# Tuning a minibinder against a bacterial acylphosphatase

The starting design is a 94-residue minibinder that rests its second and third helices against an acylphosphatase from Alphaproteobacteria. All structures and shifts in binding described here are computed, and none has been checked by measurement.

The target sequence: MSKLSRRYFVTGRVQGVGYRYWATTRAKALNLVGWVRNRRDGRVEILAYGEKSDLDSLGQDLHAGPEAAQVDAVEEGPVTPEEAELAAGATKFSQTPTL

The starting design: SLEIEKARLAKLKAQYKIAQAWLKEIVGAAPKDNEWKQKQIREFAELLEDHEVALKKFEKTGDEDDYEDGVFLYDDMKDIYESVLKQVEELKAQ

Backbone model:
């Protein structure tokens, strides 16, 4: 059983609705580490590290969001080796500044 | 250090007061019956309660994680506040 890093981009009405805190809570419940942030293009971006099954579960959960959210798409994005190493070294799941 | 903990506690207390004022403002703004706005207000109120919990935990523990939870909750509340104000102004322009 190997852990891996995975990036998700969430598109829709997902900023200004409490999505980042919601996503953080779900990732912590799945024992994932990493981070979540808003993007200036209106998406929410997540980089997570943990078991494949937990990452798959997170991807499914990301389609829901808090009550005011409207998720149009959840897409997996590329992860560089440097990003994977940093994610694997994380000890918690946190929010990071908007990029 | 104790100076860092004092500064962090003061910041969380200030954030809580600011967020309380934001909530009063968006609750009072017209339209009051807009469904999407009401969902955002419910989410905001939930985050405000969580911010108070984080603040009180930090006051007891001095734990960086409790402080960071508070700051991140404040950032989400700010985003909701700005989103509601934008929506209110767009509805007035119709």
């Amino acid at each position: 059983m190997s852990k891996l890093s995975r990036r998700y981009f969430v598109t829709g009405r997902v900023q200004g609705v409490g999505y980042r805190y919601w996503a953080t809570t779900r990732a912590k419940a799945l024992n994932l580490v990493g981070w979540v942030r808003n993007r200036r293009d209106g998406r929410v971006e997540i980089l997570a590290y943990g078991e494949k099954s937990d990452l798959d579960s997170l991807g499914q959960d990301l389609h829901a969001g808090p009550e005011a959210a409207q998720v149009d798409a959840v897409e997996e994005g590329p992860v560089t080796p440097e990003e994977a190493e940093l994610a694997a070294g994380a000890t918690k799941f946190s929010q990071t500044p908007t990029l | 250090s104790l100076e860092i903990e004092k500064a962090r506690l003061a910041k969380l207390k200030a954030q809580y007061k600011i967020a309380q004022a934001w909530l009063k403002e968006i609750v009072g703004a017209a339209p009051k019956d807009n469904e999407w706005k009401q969902k955002q207000i419910r989410e905001f109120a939930e985050l405000l309660e969580d911010h108070e919990v984080a603040l009180k935990k930090f006051e007891k523990t001095g734990d960086e994680d409790d402080y960071e939870d508070g700051v991140f909750l404040y950032d989400d509340m700010k985003d909701i506040y700005e989103s509601v104000l934008k929506q209110v102004e767009e509805l007035k322009a119709q």

Binder helix 2 reaches target R13, G16 and Y21, along with the loop carrying E67 and A68. Helix 3 lies across the target's G16–Y21 stretch, where a loop runs into a helix, and presents acidic side chains to target R20, K28 and K92. Each step makes one or two replacements in the incumbent, the best binder design so far.

1. Binder R42, on helix 2, forms a salt bridge with target E67. Would R42K likely compromise the binder's hold? Yes, the predicted loss is large. The variant has no reliable placement on the target. Lysine keeps the charge, so arginine's reach or its broad hydrogen-bonding tip may be what matters.

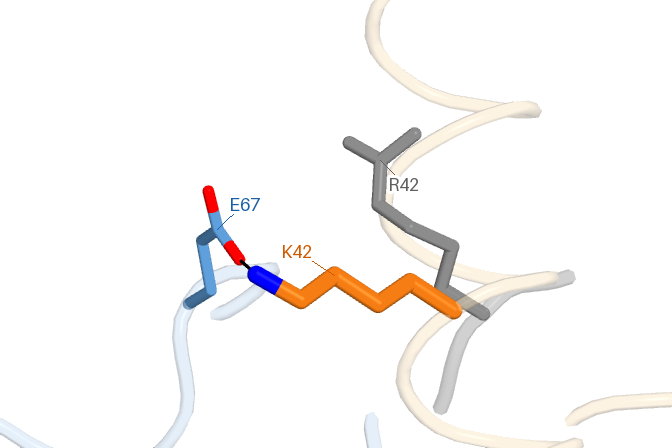
R42K beside target E67, with the old side chain in gray, the new one in orange and target residues in blue. Dashes in these pictures mark polar contacts in a single prediction; the text counts only contacts that most of the models share.

2. On helix 3, binder F72 lies against target S94 and Q95, while D79 pairs with target R20 and hydrogen-bonds to N38. Is predicted binding stronger or weaker with F72N and D79E? Much stronger, and this becomes the incumbent. N72 touches target Y21 and Q95. E79 keeps both partners and reaches target Q15 and G16, bonding to the G16 backbone. Extra reach or a smaller polar residue beside Y21 could help, but neither replacement can claim the credit alone.

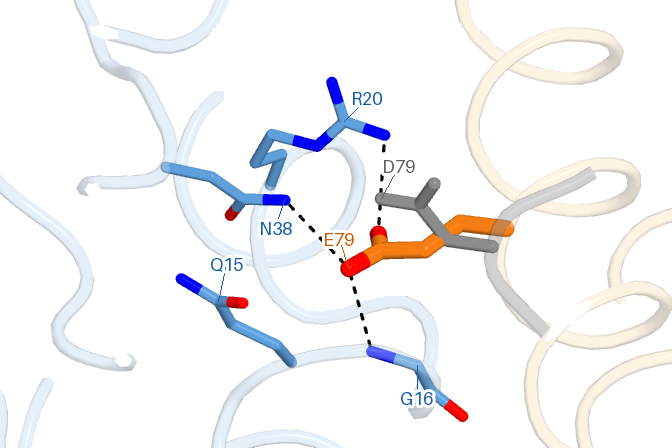
D79E with target Q15, G16, R20 and N38.

3. On helix 2, binder E43 only grazes target V17, G18, P66 and E67, and L47 just brushes target G18 and Y21. How would binding shift with E43V and L47F? It is predicted to strengthen, and both carry forward. V43 settles against target P66 and E67, and F47 against G18 and Y21. Together they plausibly fill loose space while removing an acid from beside the acidic E67.

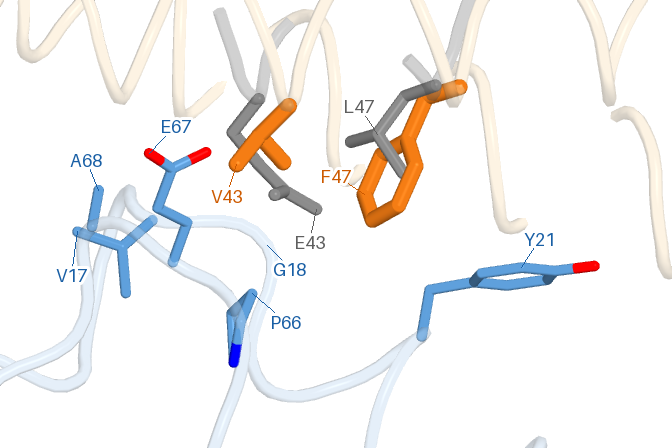
E43V and L47F with target G18, Y21, P66 and E67.

4. Binder L73, on helix 3, leans on target Y21. Is L73F expected to increase affinity? No, a large decrease is expected. F73 still meets Y21, but binder D69 loses its hydrogen bond to that tyrosine and binder V43 leaves target P66. The rigid ring may crowd its neighbors.

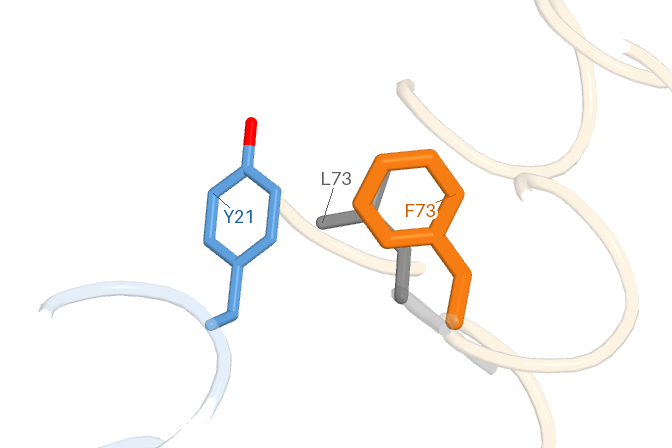
L73F beside target Y21.

5. Binder D76, on helix 3, touches target G18, forms a salt bridge with R20, and hydrogen-bonds to Q95 and the Y21 backbone. On a budget that covers only improvements, does D76N qualify? It doesn't; predicted binding is about flat, so D76 stays. N76 keeps those hydrogen bonds without the salt bridge, suggesting that this charge is dispensable, perhaps because binder E79 also pairs with R20.

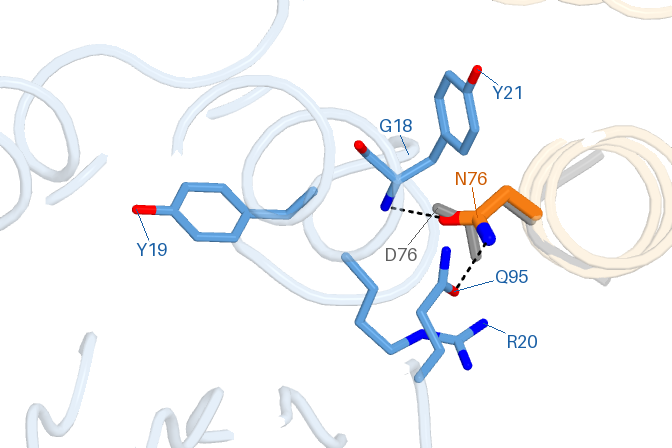
D76N with target G18, R20, Y21 and Q95.

6. Binder L73 contacts target Y21, and I80, further along helix 3, covers target V17 and G18. Would swapping in L73E and I80M be an upgrade? No, a steep predicted downgrade. E73 hydrogen-bonds to Y21 as binder D69 lets go of it, and M80 adds a contact with target G16. A charge in a nonpolar spot may be costly, though methionine could share the blame.

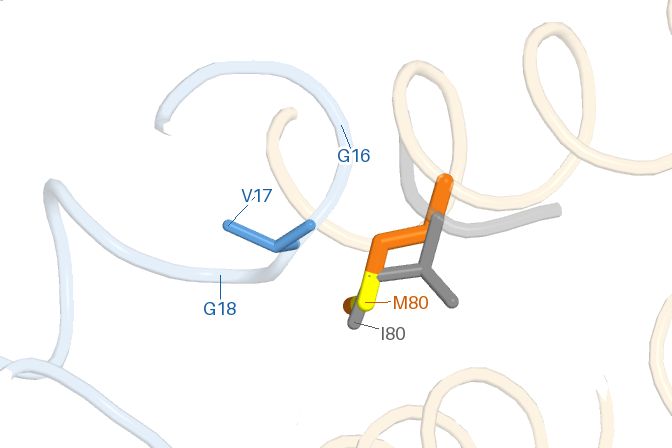
I80M with target G16, V17 and G18.

7. Binder E79 engages target R20 and N38. Would going back with E79D loosen the hold? Unlikely; the modelled hold stays about the same, and E79 remains. D79 keeps the salt bridge but loses the hydrogen bond to N38. Length seems to matter little in this incumbent, which cautions against crediting step 2 to glutamate alone.

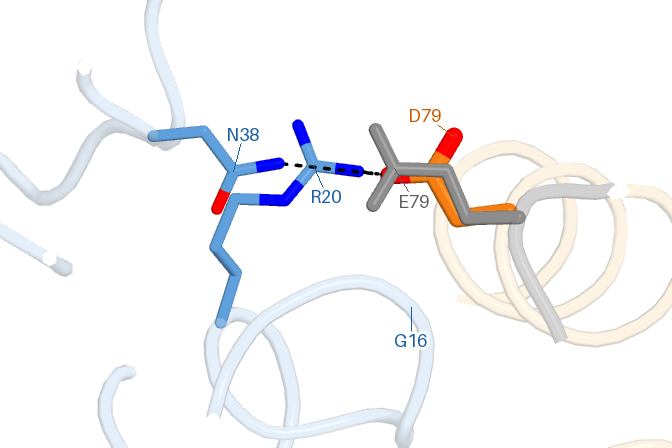
E79D with target G16, R20 and N38.

8. Binder V43 sits on target P66 and E67, and F47 on target G18 and Y21. Which word fits binding with V43I and F47T, stronger or weaker? Weaker, by a wide predicted margin. I43 shifts to target E67 and A68, T47 scarcely reaches Y21, and binder D69 and N72 both lose that tyrosine. Lost aromatic packing is a plausible cause, but the two replacements are not tested separately.

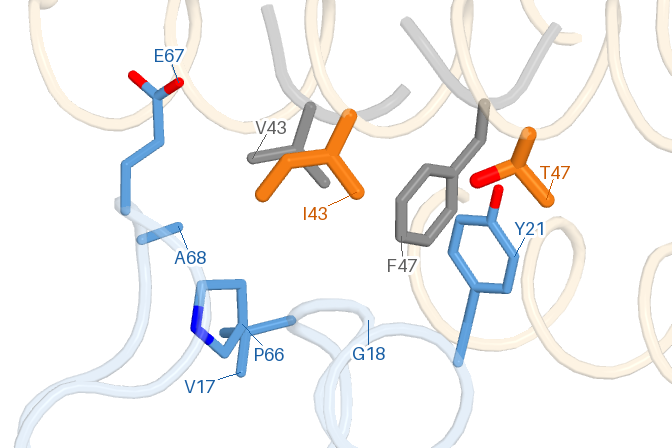
V43I and F47T with target G18, Y21, P66, E67 and A68.

9. Binder N72 rests against target Y21 and Q95. How would binding move with N72D? It is predicted to hardly move, and the incumbent stands. The similarly shaped D72 keeps both contacts, so the site appears to tolerate a negative charge.

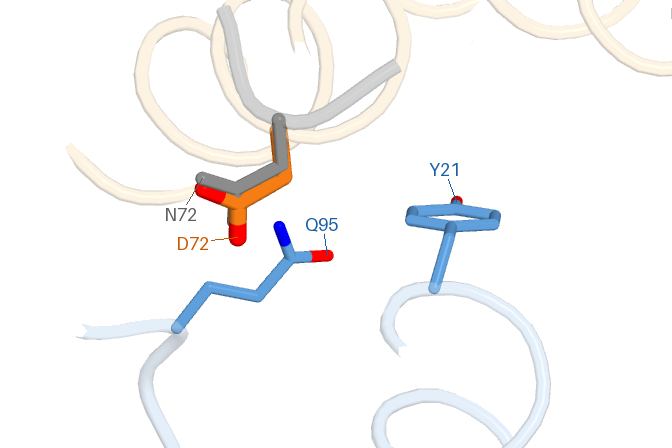
N72D with target Y21 and Q95.

10. Binder D76 and E79 both pair with target R20, and D76 also bonds to the target's Y21 backbone. Should D76P with E79D raise affinity? No, a large drop is expected. D79 retains its salt bridge, but P76 merely touches Y21, and binder D69 and N72 lose contact with it. Since E79D alone changes little, proline is the likely cause, perhaps by distorting helix 3.

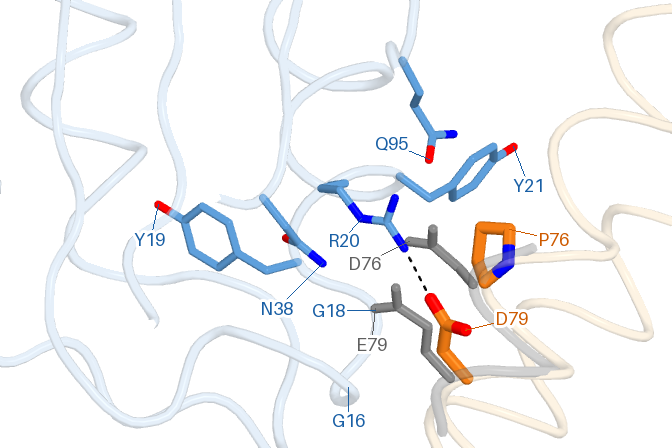
D76P and E79D with target G18, R20, Y21, N38 and Q95.

11. Binder D76 contacts target G18, R20, Y21 and Q95, and D76G removes its side chain altogether. If only gains are worth paying for, does this qualify? It doesn't; computed binding is roughly level, and D76 is kept. G76 makes no lasting target contact, and binder E79 loses its bond to target N38. The contacts do not explain why this costs so little.

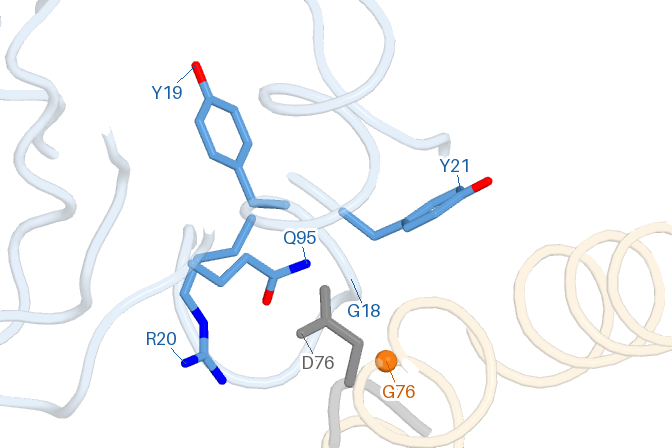
D76G with target G18, R20, Y21 and Q95.

12. Binder L73 presses against target Y21. Suppose it takes on L73I: is that an upgrade? No, the prediction is more of a wash, so leucine stays. I73 still meets Y21, and binder D50 picks up the tyrosine as D69 and N72 release it. A nonpolar side chain of the same size seems to serve equally well.

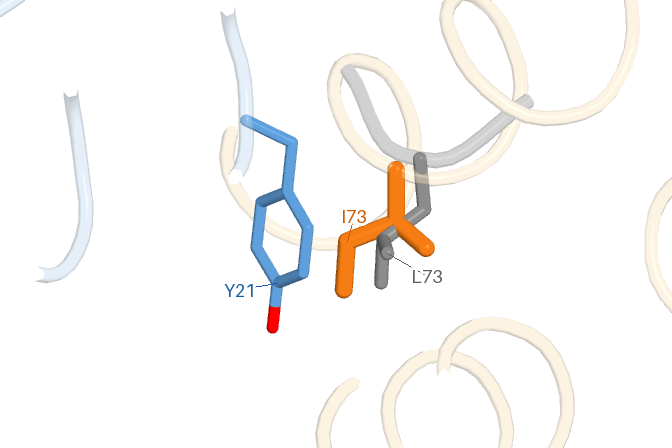
L73I beside target Y21.

13. Binder W36, on helix 2, lies against target R13, while I80 covers target V17 and G18. Would W36E with I80H compromise the hold? Yes, severely, according to the prediction. No dependable bound arrangement emerges, leaving no new contacts to read. A polar histidine ring might fit poorly against V17, but this step alone cannot assign blame.

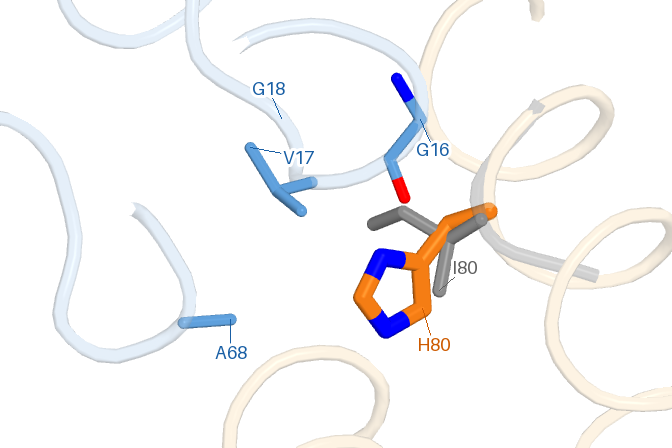
I80H with target G16, V17, G18 and A68.

14. Binder Q40, on helix 2, hydrogen-bonds to the target's G16 backbone and touches target V17 and A68. Does Q40L make predicted binding stronger or weaker? Neither; it is about equal, and Q40 stays. L40 gives up the bond but keeps the packing, and its greasier surface may make up the difference.

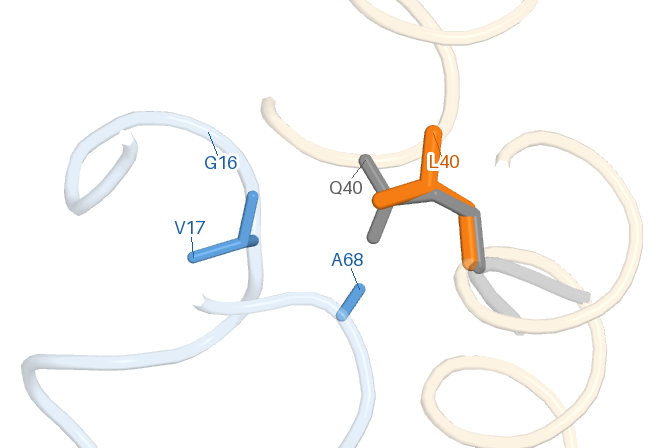
Q40L with target G16, V17 and A68.

15. Binder E68, on helix 3, forms a salt bridge with target K92, and L73 touches target Y21. How would binding respond to E68A with L73R? It is predicted to weaken sharply. The new alanine has no steady partner. R73 meets Y21 and bonds to target Q95, while binder D69 loses Y21 and binder V43 loses target P66. Either the missing salt bridge or the long, charged arginine could be responsible.

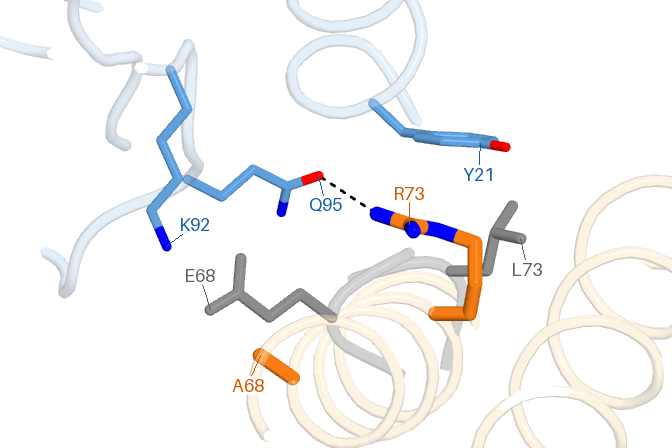
L73R and E68A with target Y21, K92 and Q95.

16. Binder N72 contacts target Y21 and Q95. Is N72W expected to increase affinity? No, little change is expected, and N72 remains. W72 lies on target S94 and Q95, much as the starting phenylalanine does. The position seems to accept bulk, so the contacts leave the large gain in step 2 unexplained.

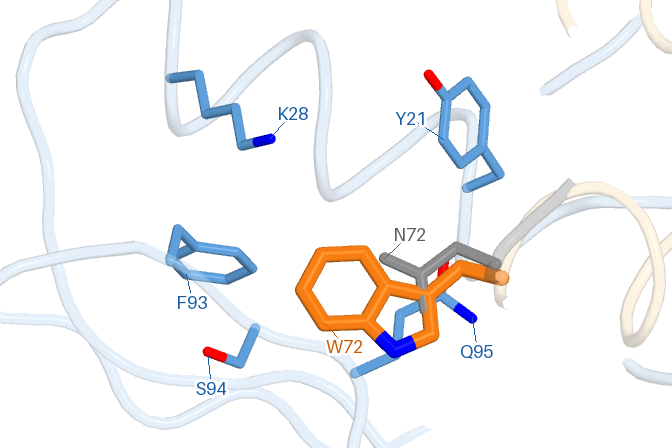
N72W with target Y21, S94 and Q95.

17. Binder L73 rests on target Y21, and E79 engages target R20 and N38. Does L73A with E79R earn a place on a shortlist of improvements? It doesn't; predicted binding falls a long way. The variant cannot be placed on the target with confidence. Alanine probably leaves a gap beside Y21, and arginine may repel R20, but their shares are unknown.

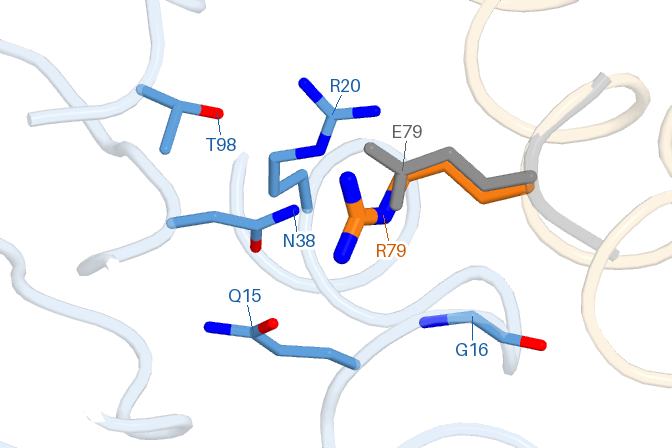
E79R, laid onto the incumbent's pose, with target Q15, G16, R20 and N38.

18. Binder L73 again starts against target Y21. Would L73R by itself be an upgrade? No, it is a major predicted downgrade. As in step 15, R73 touches Y21 and bonds to target Q95, while binder D69 and V43 lose target Y21 and P66 respectively. Arginine alone is enough to do the damage, probably by unsettling the packing around the tyrosine, so the value of binder E68 remains open.

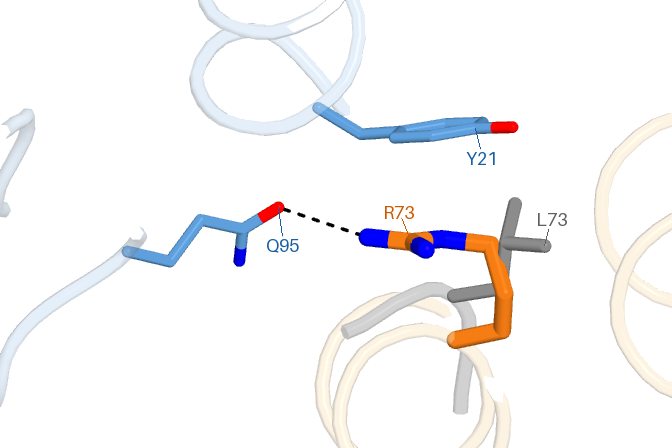
L73R with target Y21 and Q95.

19. Binder W36 lies along target R13. Would W36E alone compromise the hold? Unlikely; the hold is predicted to tighten, and this variant becomes the incumbent. E36 keeps the contact and adds a salt bridge to R13, while binder E64 gains one with target K92. Complementary charge is the likely benefit, which also points to I80H as the trouble in step 13.

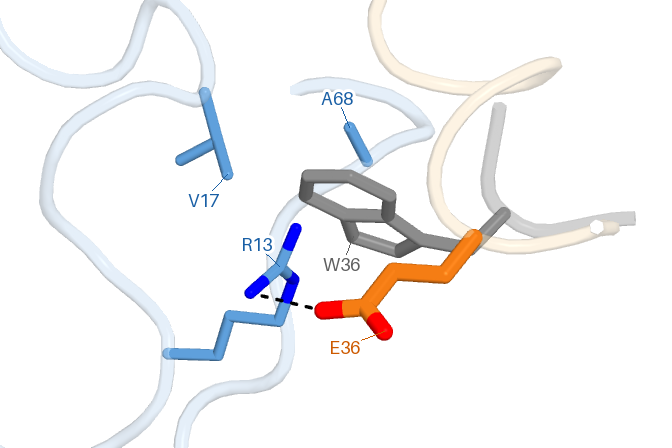
W36E with target R13, V17 and A68.

The best design overall carries W36E, E43V, L47F, F72N and D79E. It is predicted to bind far better than the start, and its interface is modelled with confidence.

The final sequence: SLEIEKARLAKLKAQYKIAQAWLKEIVGAAPKDNEEKQKQIRVFAEFLEDHEVALKKFEKTGDEDDYEDGVNLYDDMKEIYESVLKQVEELKAQ

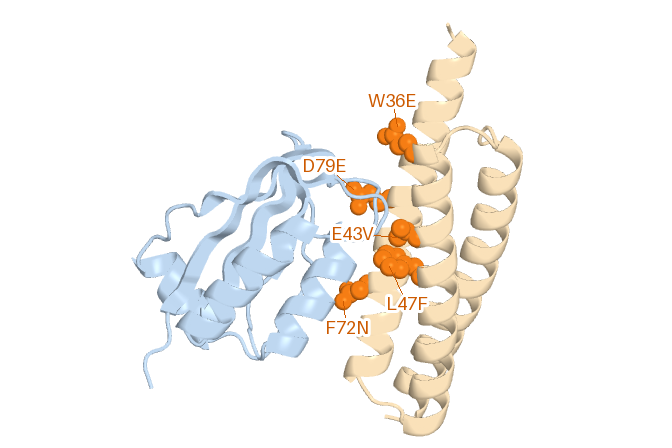
The whole final complex, with the target in pale blue, the binder in pale orange and side chains that differ from the start as orange spheres.

For this target, the predictions favor closely fitted nonpolar packing around Y21 and the loop before it. On the binder, that means leucine or isoleucine at 73, isoleucine at 80, and phenylalanine at 47 together with valine at 43, which reaches target P66. Around that core they favor complementary charges: glutamate at 36 for target R13, arginine at 42 for target E67, and either acid at 79 for target R20.

Binder positions 40, 72 and 76 are more forgiving, even though D76 looks so well connected. The predictions argue against phenylalanine or arginine at 73 and lysine at 42, and probably against proline at 76 and histidine at 80. Glutamate or alanine at 73, threonine at 47 and arginine at 79 also look risky, although each is seen only alongside another replacement.